# Designing a minibinder for an SprT-like domain

A glutamate flanked by two histidines marks this site on the target, an SprT-like domain-containing protein from an unclassified Caudoviricetes virus. Together they form an HExxH motif, the familiar signature of zinc metalloproteases.

Target sequence: MKNRNVISVVGGVKHERHIAEKCVAHMIDKLMPRMKTLDIEVEIKNIPGSAIGYCDMQDTNREFTLEIQKGLTLKELVTTVVHEMIHVKQYARKEMDVEGKTWKRCFVVEGTGYYDLPWEKEAYRLQDKYAQSVWDADIL

Starting binder, 69 residues: IMETPKARKALSIVFKSPDNGMSVEEKARILRKNGVTLEFLKRVVNKPEFRQMKKLLKLIIEQMEEEEQ

In silico complex, binder last:
């Protein structure tokens, strides 16, 4: 049985991988301090299109791949990893249903606008506070 | 998902609730102008985060595919 979280970071340059690993670990401690079964792979790469970060749940709500745009500034990198880790929390704690139908067990109305999606509202609302907590911890 | 600020603004305009009455052609134009590509839309159309916009996403995808032929 798994009793330690696993963080794997691939791609990008060495300092990007170091920063991403530290941010992920910090966010687990802040958001999910009692979870010990998380498996998080971070892929730092050139993401085609307009996204600079993705959070994909894999086979279970303990297994995730984050894609993070390579070449971000330090501030952008920290904020983006923080943002995607808020989504990890939303899935791992079952706040967001895996089919996108409910938020905290309430149905989300079809046609809800992009700014009104509760999972993105939460992530954008909290990311600056948690990014500041990374800076304040002086862990990078 | 985190997007560039330009793309995030375009997505917010195009996928506004209640619908703002723009045609699918105008929506596609705004998205392209702001860096939201057909590849991005195809990637997200089936993601749970975008479930509530899936019908409109499919229409915009069809529009963009037609324009690229």
């Amino acid at each position: 049985m798994k009793n330690r979280n696993v963080i794997s970071v691939v791609g990008g340059v060495k300092h990007e991988r170091h920063i991403a690993e530290k941010c992920v670990a910090h966010m687990i401690d802040k958001l999910m301090p009692r979870m010990k079964t998380l498996d998080i792979e971070v892929e730092i790469k050139n993401i085609p299109g307009s996204a600079i970060g993705y959070c994909d749940m894999q086979d279970t709500n303990r297994e995730f791949t984050l894609e993070i745009q390579k070449g971000l500034t330090l501030k952008e990198l920290v904020t983006t990893v923080v943002h995607e880790m808020i989504h990890v929390k939303q899935y791992a704690r079952k706040e967001m249903d895996v089919e996108g139908k409910t938020w905290k067990r309430c149905f989300v109305v079809e046609g809800t606008g992009y700014y009104d999606l509760p999972w993105e509202k939460e992530a954008y609302r909290l990311q600056d506070k948690y990014a500041q907590s990374v800076w304040d911890a002086d862990i990078l | 998902i985190m997007e560039t600020p330009k793309a995030r603004k375009a997505l917010s305009i195009v996928f506004k609730s209640p619908d703002n009455g723009m045609s699918v052609e105008e929506k596609a134009r705004i998205l392209r102008k702001n860096g939201v590509t057909l590849e991005f839309l195809k990637r997200v159309v089936n993601k749970p985060e975008f479930r509530q916009m899936k019908k409109l996403l499919k229409l915009i995808i069809e529009q963009m595919e037609e324009e690229e032929q």

All structures and binding outcomes here are computed, and none has been checked by experiment.

The binder's amino terminus lies at the motif. The backbone of its Ile1 hydrogen-bonds to target His83, His87 and Glu120, and that of its Met2 to target Glu84. The binder's first helix faces target Tyr114, Tyr115 and Tyr124, its third helix lies by target Tyr54, and the following loop runs past target Val98, Leu117 and Trp119.

Every mutation is in the binder. Each mutant is made from the running best, initially the starting design, and compared with it.

## The binder's loops

What does Glu49Leu do in the loop after the third helix?

Prediction: A large predicted loss, so glutamate stays. Glu49 hydrogen-bonds to target Tyr91, rests against target Met96 and Trp119, and bonds to Trp119 through its backbone. Leucine has no polar tip, which may matter here, but the mutant cannot be placed reliably on the target, so the cause is uncertain.

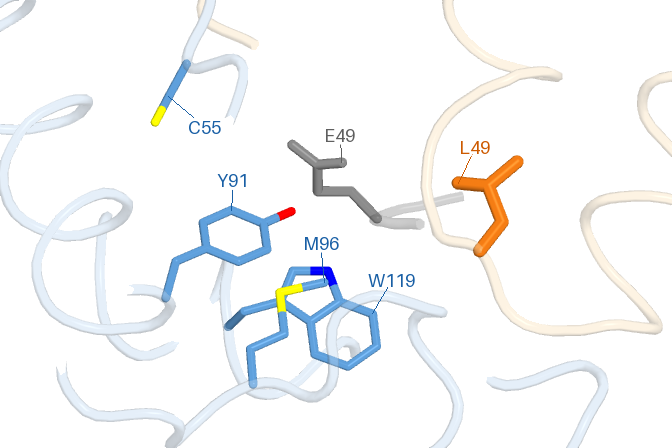
Glu49Leu laid onto the earlier design's pose near target Tyr91, Met96 and Trp119, with the old side chain gray, the new one orange and target residues blue. Each close-up shows one of several predicted models, with close polar atoms joined by dashes; a bond that most other predictions lack is treated as absent in the text.

How does Met53Ile fare, further along that loop?

Prediction: It ranks worse and is dropped. Methionine lies against both Tyr114 and Leu117 of the target, whereas isoleucine reaches only Tyr114. Both are hydrophobic, so shape is the likely issue: a long, flexible chain can span a surface that a shorter, branched one cannot.

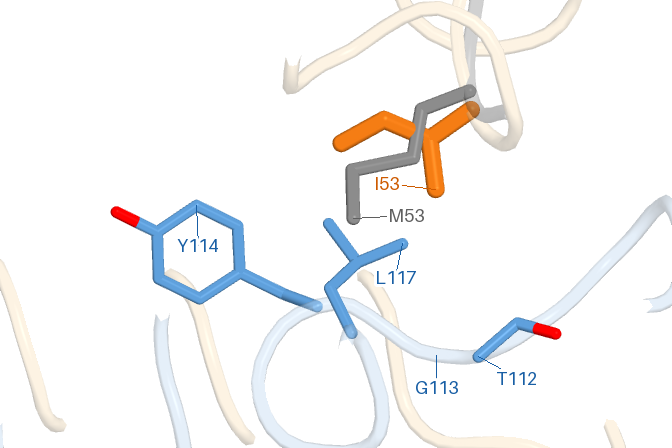
Met53Ile with target Gly113, Tyr114 and Leu117.

What follows from Gln52Pro, next door?

Prediction: Predicted affinity rises sharply, and this mutant becomes the running best. Glutamine's hydrogen bonds to the backbone of target Gly100 and Glu110 disappear. Proline keeps the contacts with target Val108 and Leu117 and the main-chain bond to Gly111, and adds contact with Trp119. Binder Lys55 also gains packing and a backbone hydrogen bond with target Glu110, although binder Glu49 now sits near the like charge of target Glu120. The ring probably suits this hydrophobic patch and may also stiffen the loop.

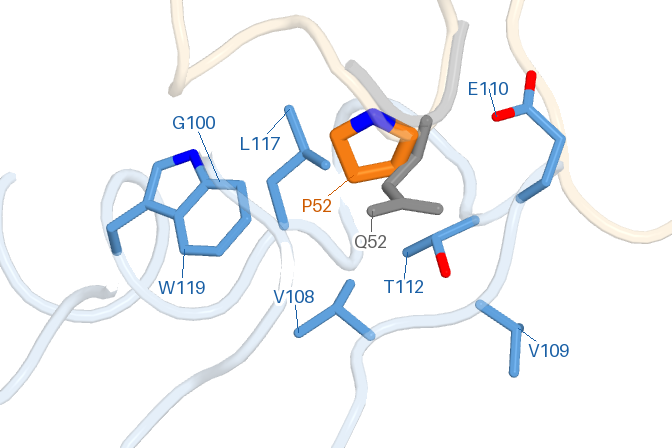
Gln52Pro among target Gly100, Val108, Glu110, Leu117 and Trp119.

Does Lys16Ala, in the loop after the first helix, make a difference?

Prediction: The ranking is essentially unchanged, and lysine stays. It only grazes target Gly113, and alanine only grazes Gly111 and Gly113. Binder Ser17 loses contact with target Thr112 at no evident cost. The long side chain at 16 seems to contribute little.

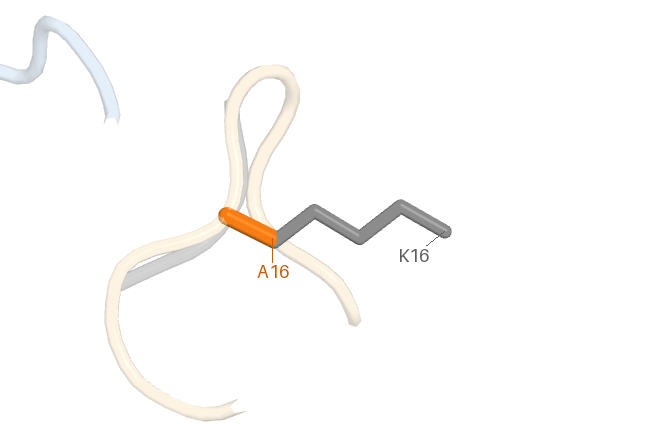
Lys16Ala, with no target residue close enough to be drawn.

What does Glu49Leu do now that Pro52 is in place?

Prediction: It again comes out far behind in the prediction and is discarded. In the running best, Glu49 bonds to target Tyr91 and Trp119 but lies close to target Glu120. Leucine would remove that possible repulsion, yet no trustworthy complex emerges. Removing an awkward charge need not help when the same residue makes other contacts.

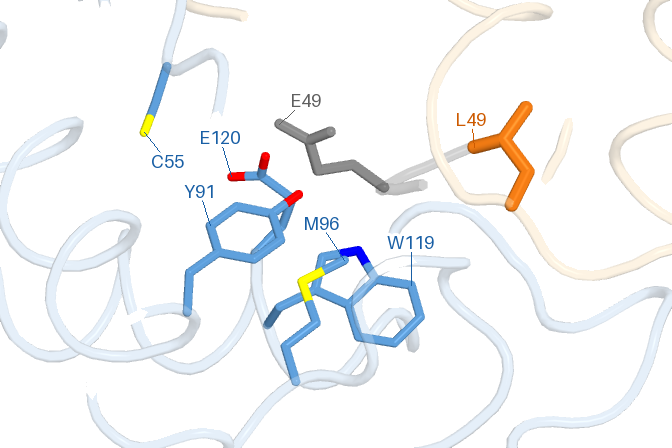
Glu49Leu laid onto the earlier design's pose, with target Tyr91, Met96, Trp119 and Glu120.

What happens with Pro48Tyr, one position earlier?

Prediction: Predicted affinity falls steeply, so proline remains. Binder Pro48 sits against target Val98 and Glu99, while the tyrosine mutant has no dependable placement. Proline restricts the backbone, and losing that restraint may unsettle the loop.

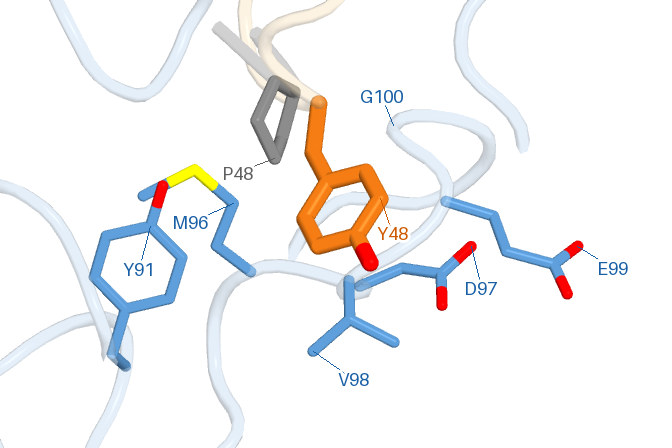
Pro48Tyr near target Met96, Val98, Glu99 and Gly100.

## The first helix and the amino terminus

What is the effect of Ser12Gly in the first helix?

Prediction: A predicted gain, which is carried forward. In the running best, serine only brushes target Tyr114. Glycine brushes Tyr114 and Tyr115, and binder Arg8 gains contact with Tyr114. Glycine usually destabilizes helices, but removing the side chain may let this one settle better against the tyrosines.

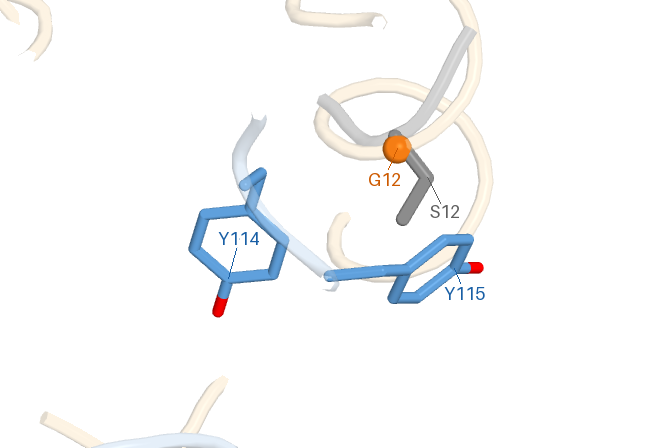
Ser12Gly beside target Tyr114 and Tyr115.

How do Arg8His and Lys9Glu fare together in the same helix?

Prediction: The pair ranks better, and both join the running best. Histidine keeps arginine's contacts with target Tyr114, Tyr115 and Tyr124 and adds a hydrogen bond to Tyr114. Position 9 scarcely meets Tyr115 with either side chain, and binder Glu3 gains contact with target Ala51. A polar aromatic ring plausibly suits a tyrosine cluster, but neither mutation is tested alone, so the credit cannot be divided.

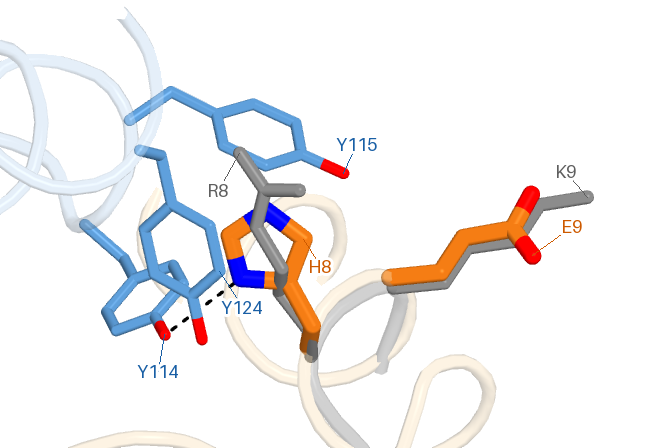
Arg8His and Lys9Glu with target Tyr114, Tyr115 and Tyr124.

What comes of pairing Glu3Arg, near the amino terminus, with Ser17Ala?

Prediction: Predicted affinity is lower, and neither is kept. Glu3 rests on and hydrogen-bonds to target Ser50 and Ala51, and its backbone bonds to target Tyr124. Arginine only skims these residues. Alanine at 17 gives up serine's bond to the backbone of target Gly111 and its packing with Thr112, while binder Met2 loses target Thr79. Weakened contacts at either position could explain the loss.

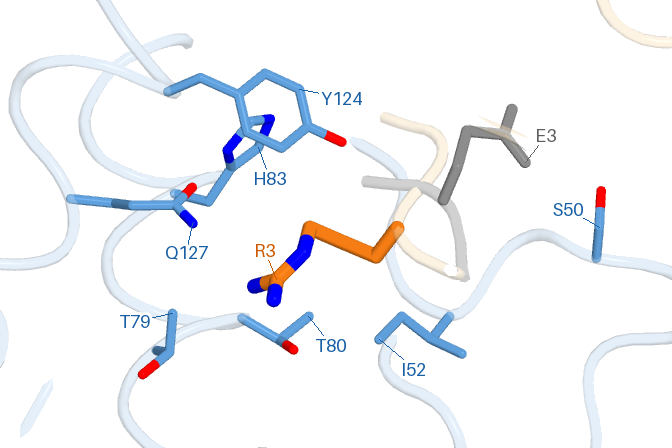
Glu3Arg with target Ser50, Ile52 and Tyr124 among the surrounding residues.

What about Glu3Leu on its own?

Prediction: It comes out level in the prediction, so Glu3 stays. Leucine loses the side-chain hydrogen bonds but keeps the packing with target Ala51 and the backbone bond to target Tyr124. Binder Met2 trades target Thr79 for Gln127, and binder Glu49 loses target Met96. Glutamate's own hydrogen bonds therefore look dispensable at position 3.

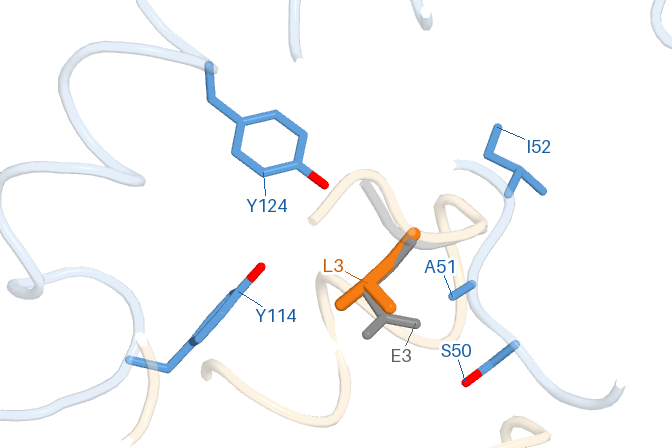
Glu3Leu near target Ser50, Ala51 and Tyr124.

What results from Leu11Arg in the first helix combined with Arg51Phe in the loop after the third?

Prediction: A large predicted loss, and both are dropped. Position 11 still meets target Tyr114, and position 51 still meets target Gly100 and Lys101, now without a like charge beside that lysine. However, binder Met2 loses target Thr79, and binder Glu3 loses its hold on target Ala51. Putting a charge in place of leucine may be costly, but the contacts do not explain so large a fall or single out either mutation.

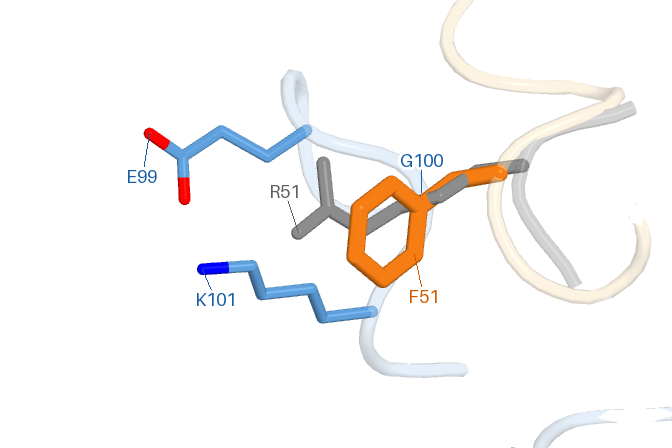
Arg51Phe beside target Glu99, Gly100 and Lys101.

## The third helix, the loops and the tyrosine cluster

How does position 49 respond to Glu49Tyr?

Prediction: Predicted affinity holds steady, and glutamate is retained. In the current running best, Glu49 contacts target Met96 and Trp119 but no longer bonds to Tyr91. Tyrosine keeps the packing and backbone bond with Trp119, loses Met96 and hydrogen-bonds to target Asp56. Binder Phe50 gains target Leu117, while binder Ser17 and Lys55 lose their bonds to target Gly111 and Glu110. A negative charge is apparently unnecessary here. What glutamate and tyrosine share, and leucine lacks, is a longer reach and a polar tip.

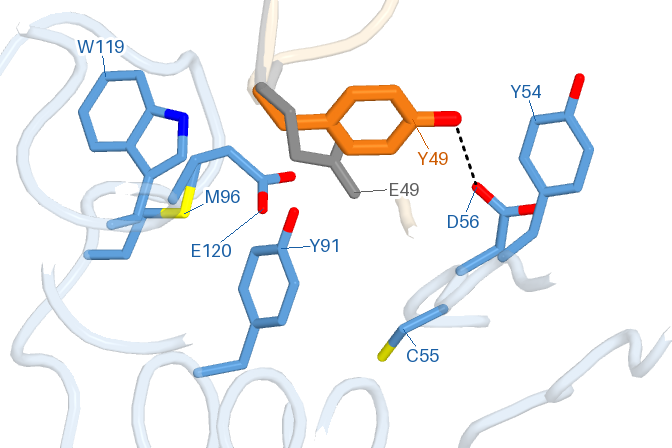
Glu49Tyr with target Asp56, Tyr91, Met96 and Trp119.

What does Pro48Val do?

Prediction: It ranks far worse and is set aside. Once more, replacing the proline that rests on target Val98 and Glu99 leaves no credible bound arrangement. Valine is close to proline in size, so bulk alone is an unlikely explanation. Both substitutions point instead to the ring and its control of the backbone.

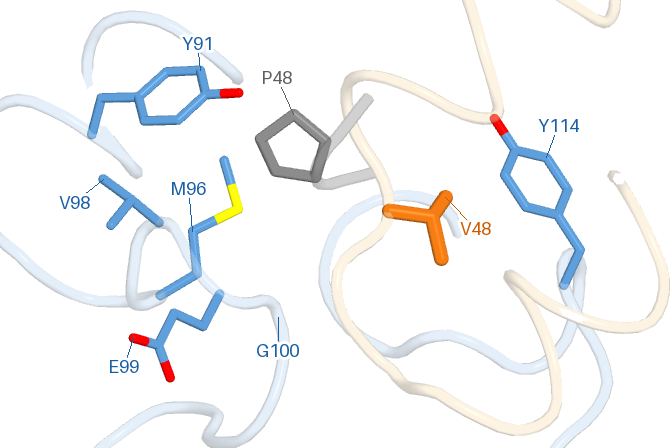
Pro48Val near target Met96, Val98 and Glu99.

What is the effect of Arg43Val in the third helix?

Prediction: There is no clear predicted change, and arginine stays. Valine keeps the contact with target Tyr54 but gives up the salt bridges to target Asp56 and Glu67. Meanwhile, binder Glu3 shifts from target Ser50 and Ala51 to hydrogen bonds with Tyr114 and Tyr124. The salt bridges may add little, as is common where water competes for charges, or the shift may offset their loss.

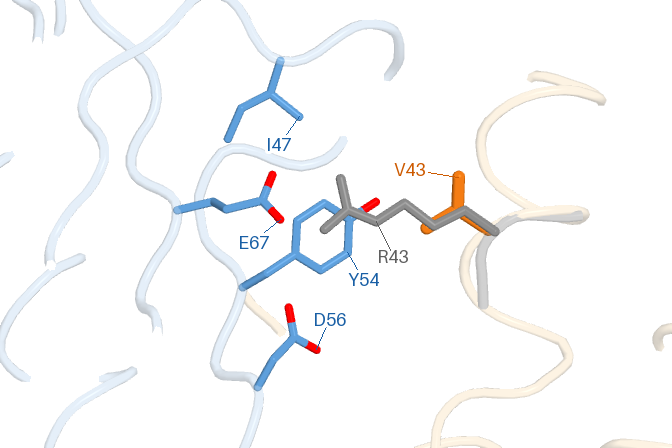
Arg43Val with target Tyr54, Asp56 and Glu67.

How does Lys16Arg fare alongside Glu39Val in the third helix?

Prediction: The mutant ranks about the same and is not adopted. Arginine, like lysine, makes only glancing contact with target Gly111 and Gly113. Glu39 rests against the target's Pro48, which valine hardly reaches. Both positions appear peripheral, though opposing effects could cancel.

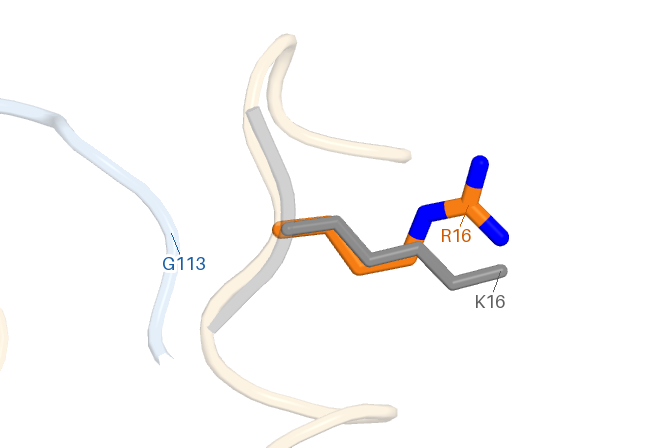
Lys16Arg near target Gly113.

What happens when Glu9Lys is combined with Met53Phe?

Prediction: The pair comes out behind in the prediction and is dropped. Position 9, back to its original lysine, remains marginal to target Tyr115. Phenylalanine keeps methionine's contacts with target Tyr114 and Leu117 and adds Gly113, but binder Phe15 loses its packing with Tyr114 and binder Lys55 its backbone bond to target Glu110. The rigid ring may displace its neighbours, although the charge reversal at 9 could also be responsible.

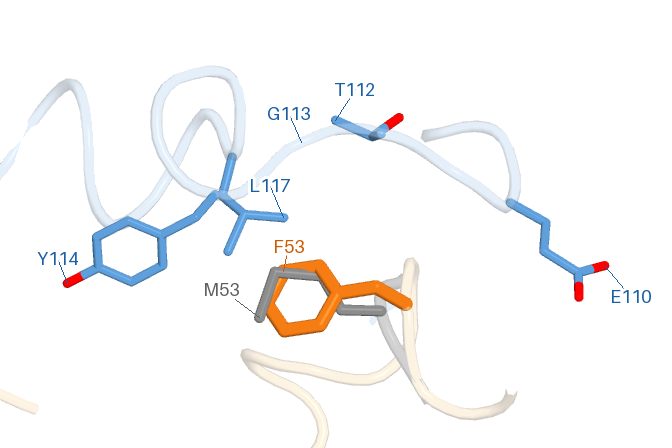
Met53Phe with target Glu110, Gly113, Tyr114 and Leu117.

What do His8Asn and Gly12Pro do together in the first helix?

Prediction: Predicted affinity is much lower, and neither is kept. Asparagine hydrogen-bonds to target Tyr114 and Tyr124 but packs only against Tyr124, while proline presses against Tyr114 and Tyr115. Binder Met2, Glu3 and Ser17 lose interactions with target Thr79, Ala51 and Gly111, respectively. Proline may distort or lift the helix, and asparagine offers less surface than histidine, but their effects cannot be separated.

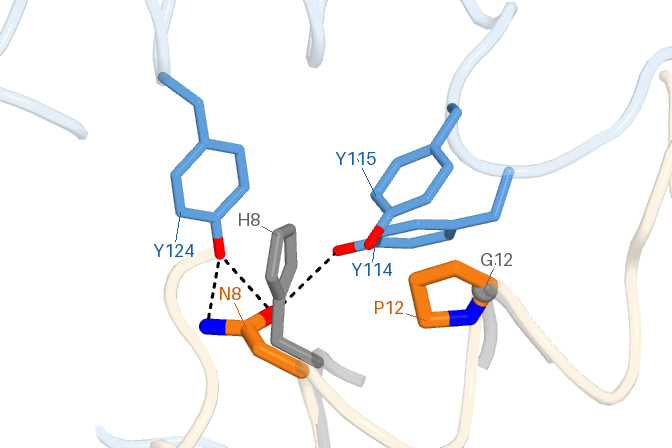
His8Asn and Gly12Pro with target Tyr114, Tyr115 and Tyr124.

## What this target wants from a binder

The best design carries Arg8His, Lys9Glu, Ser12Gly and Gln52Pro. It ranks far better than the start, and its interface is predicted with confidence.

Final binder: IMETPKAHEALGIVFKSPDNGMSVEEKARILRKNGVTLEFLKRVVNKPEFRPMKKLLKLIIEQMEEEEQ

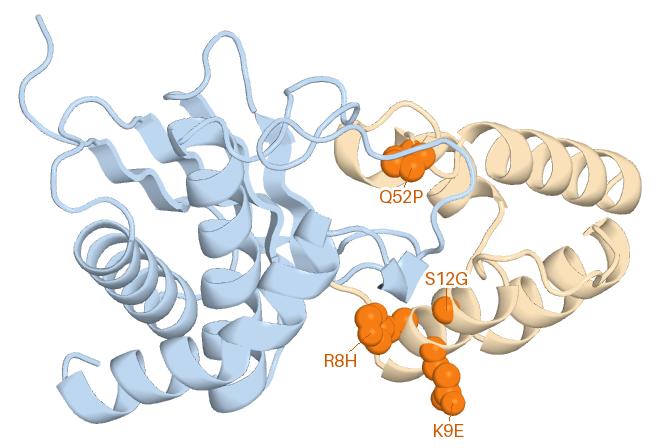
The final complex, with the target pale blue, the binder pale orange and side chains that differ from the start as orange spheres.

The predictions are most demanding about the binder's loop from 48 to 53. They favor proline at 48, against target Val98 and Glu99, and proline at 52, against target Val108, Leu117 and Trp119. Position 49 accepts glutamate or tyrosine beside target Trp119, and flexible methionine suits 53, spanning target Tyr114 and Leu117.

At the target's tyrosine cluster, the predictions favor glycine at binder position 12 and histidine at 8 paired with glutamate at 9. Binder Ile1 and Met2 occupy the motif site, and Phe15 pairs its backbone with target Tyr114, but none of these is varied, so their preferences remain unknown. Binder positions 16 and 43 look tolerant, 39 may be too, and 3 accepts leucine.

The predictions argue against leucine at 49, tyrosine or valine at 48, and isoleucine at 53. Arginine at 3 or 11, alanine at 17, phenylalanine at 51 or 53, asparagine at 8 and proline at 12 deserve caution, though each is seen only within a losing pair. Overall, the predictions favor a well-shaped loop and a close fit against the target's aromatic and hydrophobic residues, with less dependence on individual salt bridges or side-chain hydrogen bonds.